Side-chain replacements in a minibinder against a Myroides DUF1697 domain-containing protein

Target sequence: MKTYITLLRGINVSGKNIIKMDKLKQLCTDLGLHNVQTYIQSGNIVYQTSEQAPSILSKRINNTILTHLGLDIPVLTLESEQFKKIIYENPFTTEEELAQLYITFIEGTPHLKGLNTLMDKKADTELLHITASAIFLVANIGYGKTKVNNTLIENKLKVTATTRNYNTCLKLISLASTI

Starting binder, 75 residues: ELPEAERAVIELHIRQLRKALAARRAGEPGAERRTRLAIRQYASPATRERLRELLRETGDPEVRELYELIEEASR

Predicted structure:
């Protein structure tokens, strides 16, 4: 049994792609996933199952949501230890930085020419760190105003990407360790 | 041998550090603060290791200056 974290994209936003968390939990349980826990309306799922490629789990979850709810929801899945390893690559440590820290998880090989565009679009007061697996942004201007958002990252790096704030990431690590 | 994506990220980070150094050399207002912030953002352990390799391989004075700035900031 391995522990996985699946992040849904673009659900429960502005009255669109409405998914109730208890329904999401039931759908995942019906797939045979074990100890399923959901966390907050953005669609974070922690669960256990036999070892599988994260992309296979993403397809299974995407497909069950499509079949039963009629919604084509992009999802990103990581094994829990890989999720933790990525979070611990964060170079930012002050309380002020962490309060504005957003982590964008990427799946796929980033298009390397797009990396320069992210640097060009960053506001002077924002802090940015990039790894092969994630982008760490201290959004000092407020995340709602940043140009280095999930859409830009996906478009310029040609990857699937999902962004969560630091506190959400910590909670998911905690849930993964307790189930 | 590092994977291609990881190497590209390191090279991107070095380019940002060189940009900050250039602004510092030019005496641009605020360049000292921007250099400290660039080091915090981009001088990861992997980037520092790559700079050490470049210094050993090439002896490039600019690489030496970057490495020394990063080491000084780490004290």
């Amino acid at each position: 049994m391995k522990t996985y974290i699946t992040l849904l994209r673009g659900i429960n936003v502005s009255g669109k792609n409405i998914i109730k968390m208890d329904k999401l939990k039931q759908l995942c349980t019906d797939l045979g996933l074990h100890n399923v826990q959901t966390y907050i309306q953005s669609g974070n799922i922690v669960y256990q199952t036999s070892e599988q490629a994260p992309s296979i789990l993403s397809k299974r979850i995407n497909n069950t949501i499509l079949t039963h709810l009629g919604l084509d929801i992009p999802v990103l899945t990581l094994e829990s230890e890989q999720f933790k390893k990525i979070i611990y690559e964060n170079p930012f440590t002050t309380e002020e930085e962490l309060a504005q820290l957003y982590i964008t998880f990427i799946e796929g090989t980033p298009h390397l020419k797009g990396l320069n565009t992210l640097m060009d679009k960053k506001a002077d007061t924002e802090l940015l760190h990039i790894t092969a697996s994630a982008i760490f942004l201290v959004a000092n201007i407020g995340y709602g105003k940043t140009k280095v958002n999930n859409t830009l990252i996906e478009n310029k790096l040609k990857v699937t990407a999902t962004t969560r704030n630091y506190n959400t990431c910590l909670k998911l690590i905690s849930l993964a360790s307790t189930i | 041998e590092l994977p291609e994506a990881e190497r590209a990220v390191i090279e991107l980070h070095i380019r940002q550090l060189r940009k900050a150094l250039a602004a510092r050399r030019a005496g641009e207002p605020g360049a000292e603060r921007r250099t400290r912030l660039a080091i915090r953002q981009y001088a990861s352990p992997a980037t520092r290791e790559r700079l050490r390799e470049l210094l050993r391989e090439t002896g490039d004075p600019e690489v030496r200056e970057l490495y020394e700035l990063i080491e000084e900031a780490s004290r």

The site spanned a helical stretch of the target (Leu112 to Met119), a strand (Leu127 to Thr131), and the region around Phe92 and Glu97. The binder met it mainly with its first two helices. All structures and binding effects here were computed, and none was measured. Every replacement was made in the binder and compared with the running best, initially the starting sequence.

1. V9Q replaced a helix 1 valine that rested against target Ile130 and Thr131. Under V9Q, predicted binding was far worse. No reliable pose emerged, so the new contacts were unknown, but a longer, polar side chain may have suited this partly nonpolar patch poorly.

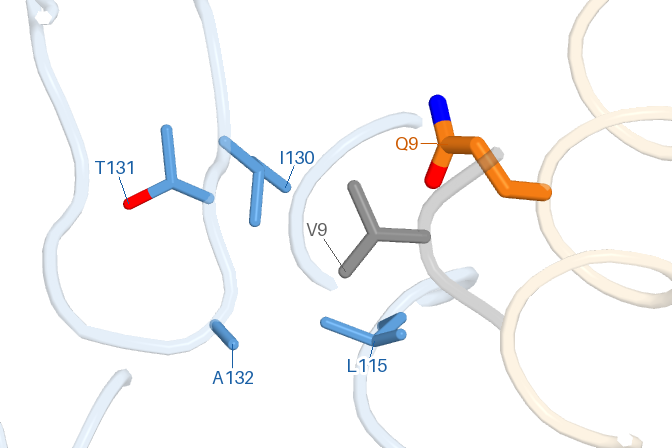
V9Q laid onto the earlier pose near target Leu115, Ile130, Thr131 and Ala132, with the old side chain gray, the new one orange and target residues blue. The close-ups each come from a single predicted structure, whose polar contacts are dashed; some don't hold up in repeat predictions, and the text doesn't count them.

2. H13L changed a helix 1 histidine that lay against target Ile130. Once H13L was introduced, the design became a much weaker binder in the prediction. Leucine found no stable partner, binder Glu4 and Ala8 left target Leu112, and binder Gln41 left target Phe92. A purely nonpolar group apparently could not stand in for the polar ring.

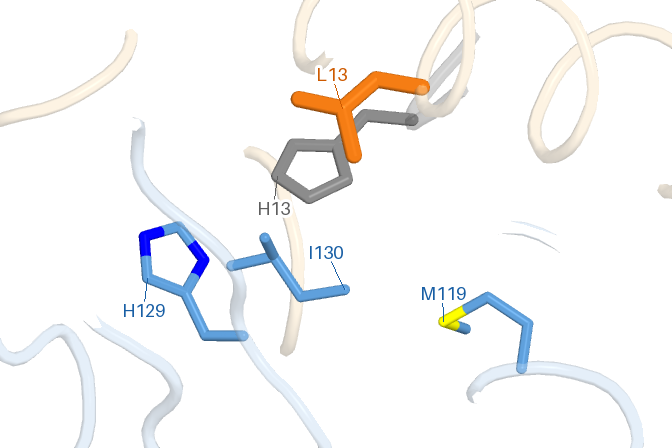
H13L beside target Met119, His129 and Ile130.

3. Y42L replaced a helix 2 tyrosine that touched target Met119. It amounted to a predicted upgrade to binding and became the running best. Leucine made no lasting target contact, and some packing elsewhere was lost. However, binder His13 now met target His129 and hydrogen-bonded to the Ile130 backbone, while binder Gln41 gained a hydrogen bond to His129. Removing the bulky ring may have let the binder settle against the strand.

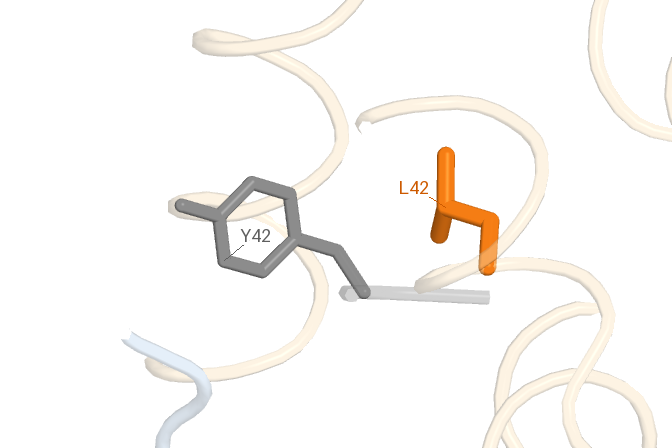
Y42L, with the old binder laid onto the new pose and no target residue close enough to draw.

4. A26R+R40K changed a helix 1 alanine with no regular target contact and a helix 2 arginine that formed a salt bridge with target Glu97. The pair was classed as strongly affinity-reducing in the prediction. Arg26 stayed off the target, while Lys40 kept the bridge and added packing on target Phe92. These contacts did not explain the loss, and neither replacement was tested alone.

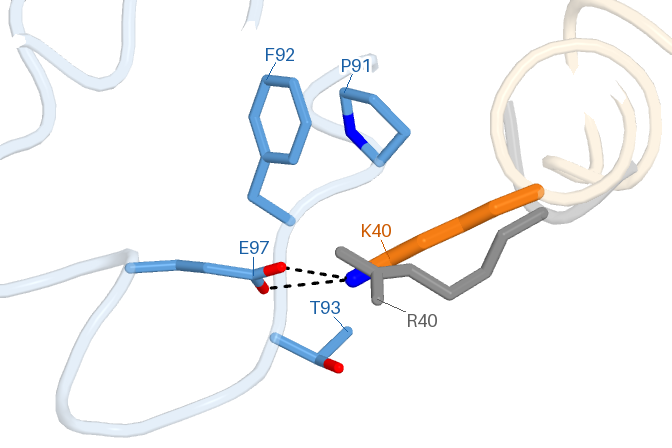
R40K beside target Pro91, Phe92, Thr93 and Glu97.

5. S44V altered a loop serine next to target Pro91. With S44V engineered in, the target was expected to find the binder a tighter partner, and this became the running best. Valine packed against both Glu89 and Pro91 of the target. Binder Gln41 also reached Pro91, though binder Leu37 loosened from target Leu127. The branched, nonpolar side chain probably covered the proline ring better than serine had.

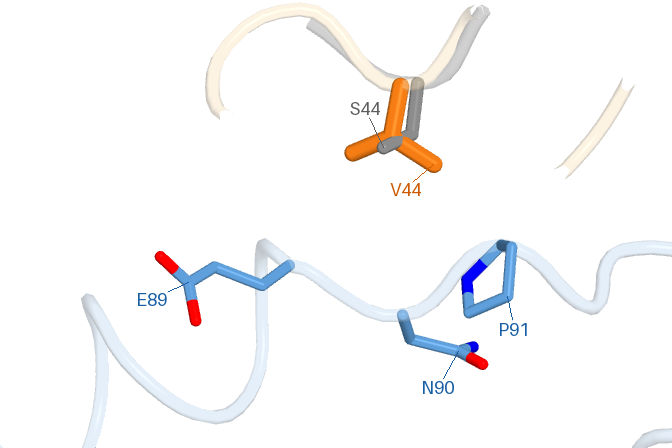
S44V beside target Glu89, Asn90 and Pro91.

6. R15L removed a helix 1 arginine that hydrogen-bonded to target Asn116. The modelled interface was about as good as that of the running best, which was retained. Leucine did not engage the target, and binder Leu12 lost target Ile130. The hydrogen bond therefore seemed to contribute little.

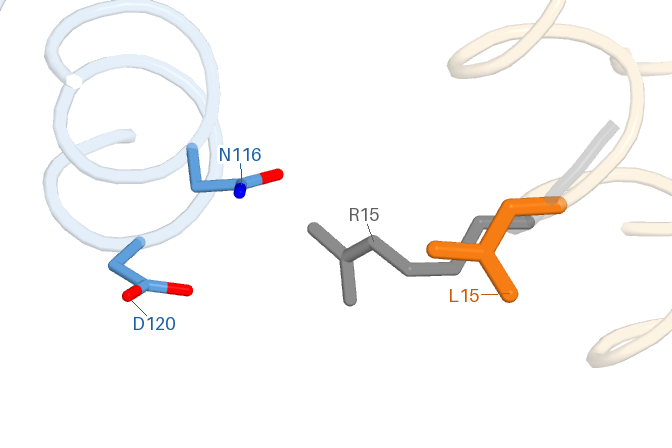
R15L beside target Asn116 and Asp120.

7. L37F enlarged a helix 2 leucine that only grazed target Phe92 and Leu127. Under L37F, computed binding was worse. Phenylalanine packed against both, but binder Gln41 lost target Pro91. The rigid ring may have made its contacts at the expense of the neighbouring fit.

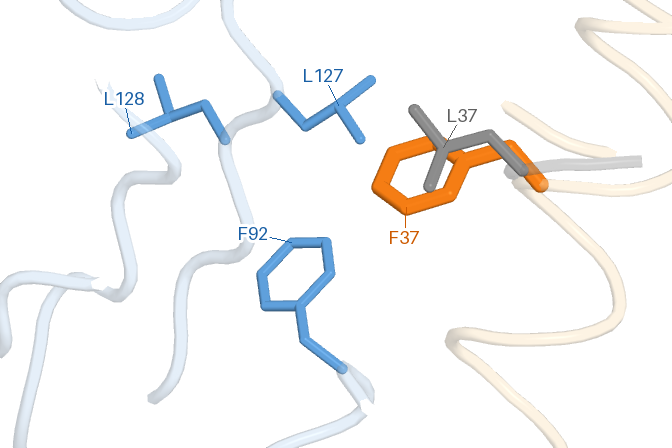
L37F beside target Phe92, Leu127 and Leu128.

8. V9W+Q41S replaced the valine on target Ile130 and Thr131, along with a helix 2 glutamine that packed on target Pro91 and His129 and hydrogen-bonded to His129 and the Leu128 backbone. Once both were introduced, the design became a far weaker predicted binder. Trp9 kept only Ile130, and Ser41 held no target contact. Tryptophan may have been too large or serine too short; their effects could not be separated.

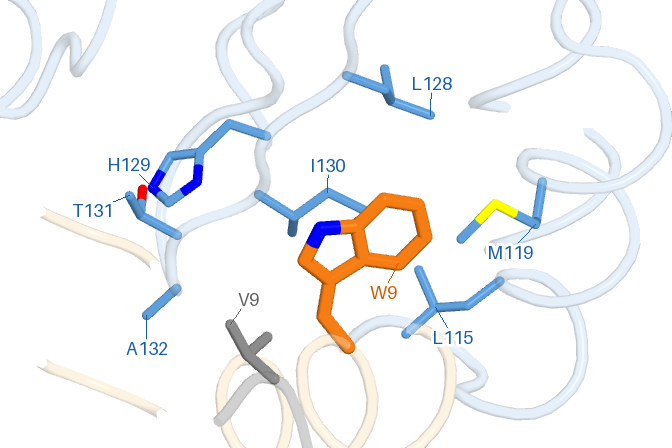
V9W beside target Leu115, Met119 and Leu128 through Ala132.

9. E4I+R40N changed a helix 1 glutamate lying on target Leu112 and the arginine paired with target Glu97. Together they were a large predicted downgrade to binding. Ile4 only brushed Leu112, and Asn40 only brushed target Pro91. The salt bridge vanished, as did the side-chain hydrogen bond from binder Gln41 to target His129. Shorter reach at either position could have contributed.

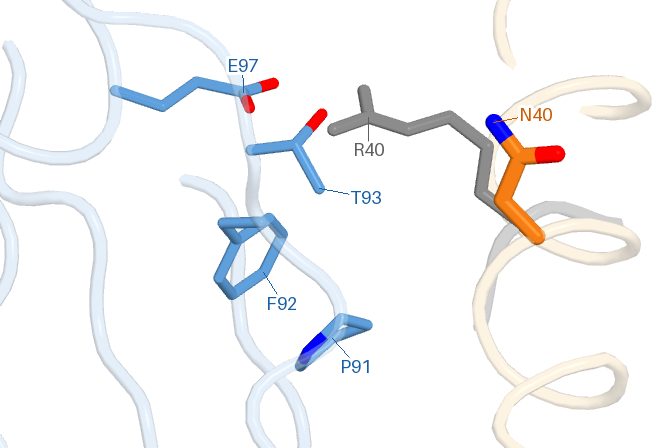
R40N beside target Pro91, Phe92, Thr93 and Glu97.

10. L12V shortened a helix 1 leucine nestled among target Leu115, Asn116, Met119 and Ile130. The prediction classed it as affinity-reducing. Valine kept Leu115 and Met119 but missed the others, although binder Arg15 now packed on Asn116. It was probably too short to span the gap between the target's helix and strand.

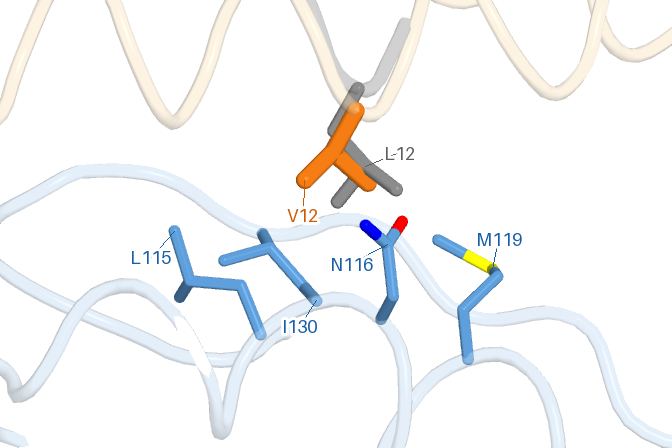
L12V beside target Leu115, Asn116, Met119 and Ile130.

11. S74A changed a helix 4 serine with no persistent target contact. With S74A in place, the target was expected to find the binder an essentially unchanged partner, and the running best stood. Alanine also stayed clear of the site, which probably explained the indifference. Elsewhere, binder Ala5 met target Pro110 and binder Arg15 lost its bond to target Asn116.

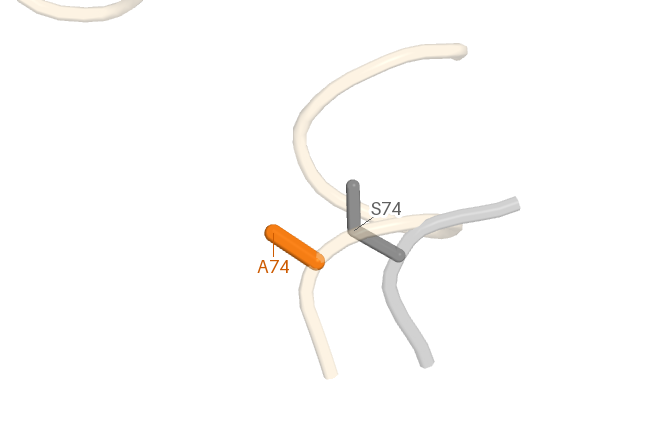
S74A, with no target residue close enough to draw.

12. R15Y put an aromatic ring in place of the arginine bonded to target Asn116. The modelled interface was worse than that of the running best. Tyrosine found no steady partner; binder Leu12 lost target Ile130, while binder Ala5 gained target Pro110. Leucine at position 15 had caused the same losses without penalty, so the ring's bulk may have been responsible, though the contacts did not show how.

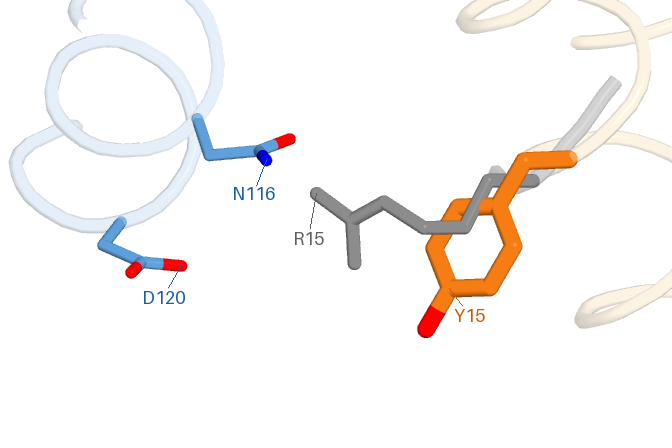
R15Y beside target Asn116 and Asp120.

13. R40Y replaced the arginine bridging to target Glu97. Under R40Y, predicted binding was far worse. Tyrosine hydrogen-bonded to the target's Pro91 backbone and packed on Phe92, but the salt bridge was gone. Binder Gln41 lost target Pro91 and its side-chain bond to His129, and binder Leu12 lost target Ile130. Since the design with lysine had also fared poorly, arginine's reach and shape may have mattered alongside its charge.

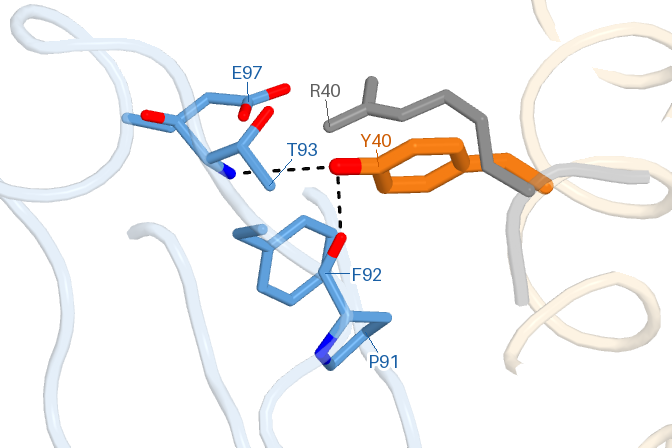
R40Y beside target Pro91, Phe92, Thr93 and Glu97.

14. H13K changed the histidine that now packed on target His129 and bonded to the Ile130 backbone. Once H13K was introduced, the design became a weaker binder in the model. Lysine kept both interactions, adding a hydrogen bond to His129 and packing on Ile130. However, binder Glu4 and Ala8 left target Leu112, as with H13L, and binder Val9 traded Ile130 for Leu112. Histidine's compact ring may have seated helix 1 better.

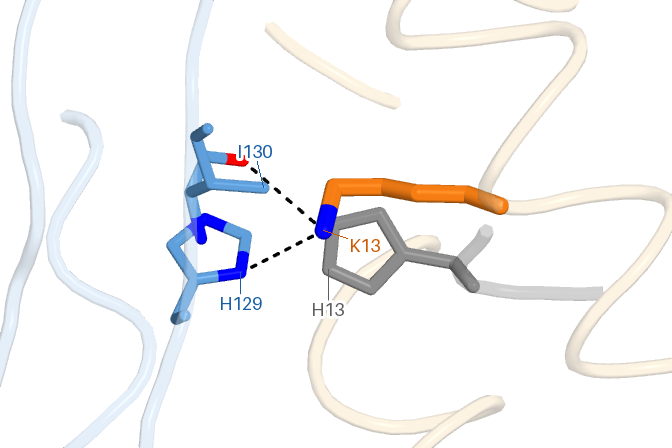
H13K beside target His129 and Ile130.

15. R50M replaced a helix 3 arginine that formed a salt bridge with target Glu89. It was a large predicted downgrade to binding. Methionine made no stable target contact, and binder Val44 also lost Glu89, though binder Val9 gained target Leu115. The charge pair had probably helped secure this edge of the site.

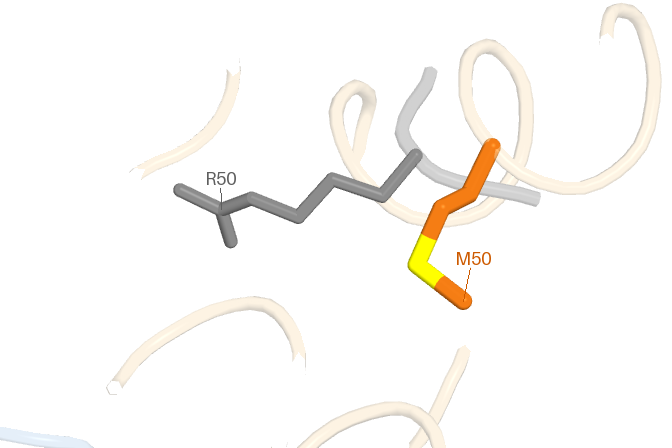
R50M, with the old binder laid onto the new pose and no target residue close enough to draw.

16. V9P+I14V changed the valine on target Ile130 and Thr131, plus a helix 1 isoleucine with no regular target contact. The pair was classed as affinity-enhancing in the prediction and became the running best. Pro9 kept both contacts and added target Leu115, binder Leu37 regained target Leu127, and Val14 stayed off the target. Proline often strains helices, but its compact, nonpolar ring may have fitted this patch. Neither replacement was isolated, so the gain belonged to the pair.

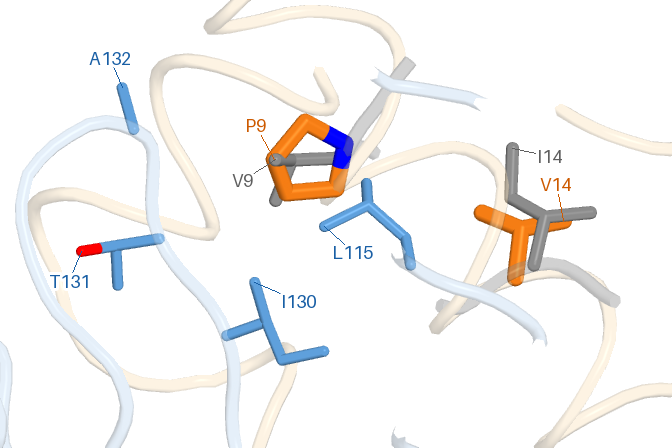
V9P+I14V, with target Leu115, Ile130, Thr131 and Ala132 drawn.

The best design overall carried V9P+I14V+Y42L+S44V. Its interface was confidently modelled, and its predicted binding was far better than that of the starting binder.

Final sequence: ELPEAERAPIELHVRQLRKALAARRAGEPGAERRTRLAIRQLAVPATRERLRELLRETGDPEVRELYELIEEASR

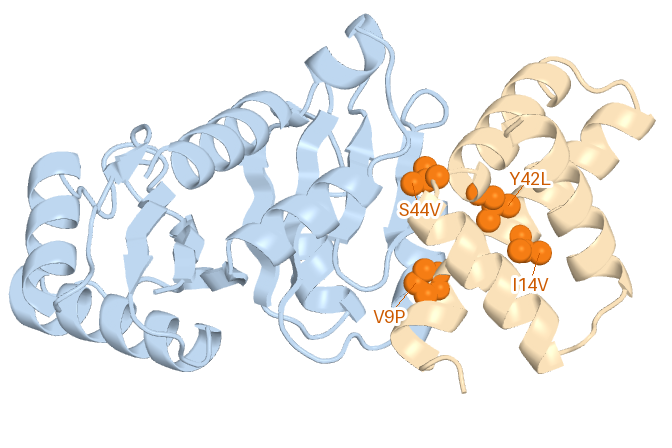
The final complex, with the target pale blue, the binder pale orange and side chains that differ from the start as orange spheres.

For the target's patch around Leu115, Met119 and Ile130, the predictions favored a compact, nonpolar residue at binder position 9 and the reach of leucine at 12. Along the target's strand, they favored binder His13 and Gln41, which hydrogen-bonded to the Ile130 and Leu128 backbones and met His129, although Gln41 was never changed alone. At the acidic edge, they favored binder Arg40 opposite target Glu97 and binder Arg50, whose bridge to target Glu89 appeared earlier but was not evident in the final model. Valine at binder position 44 suited target Pro91, and leucine was preferred to tyrosine at 42.

The predictions argued against glutamine at binder position 9, shortening Leu12, exchanging His13 for leucine or lysine, removing the charge at 40 or 50, and placing aromatic rings at 15, 37 or 40. Extra contacts at one residue did not ensure better predicted binding when others slipped elsewhere.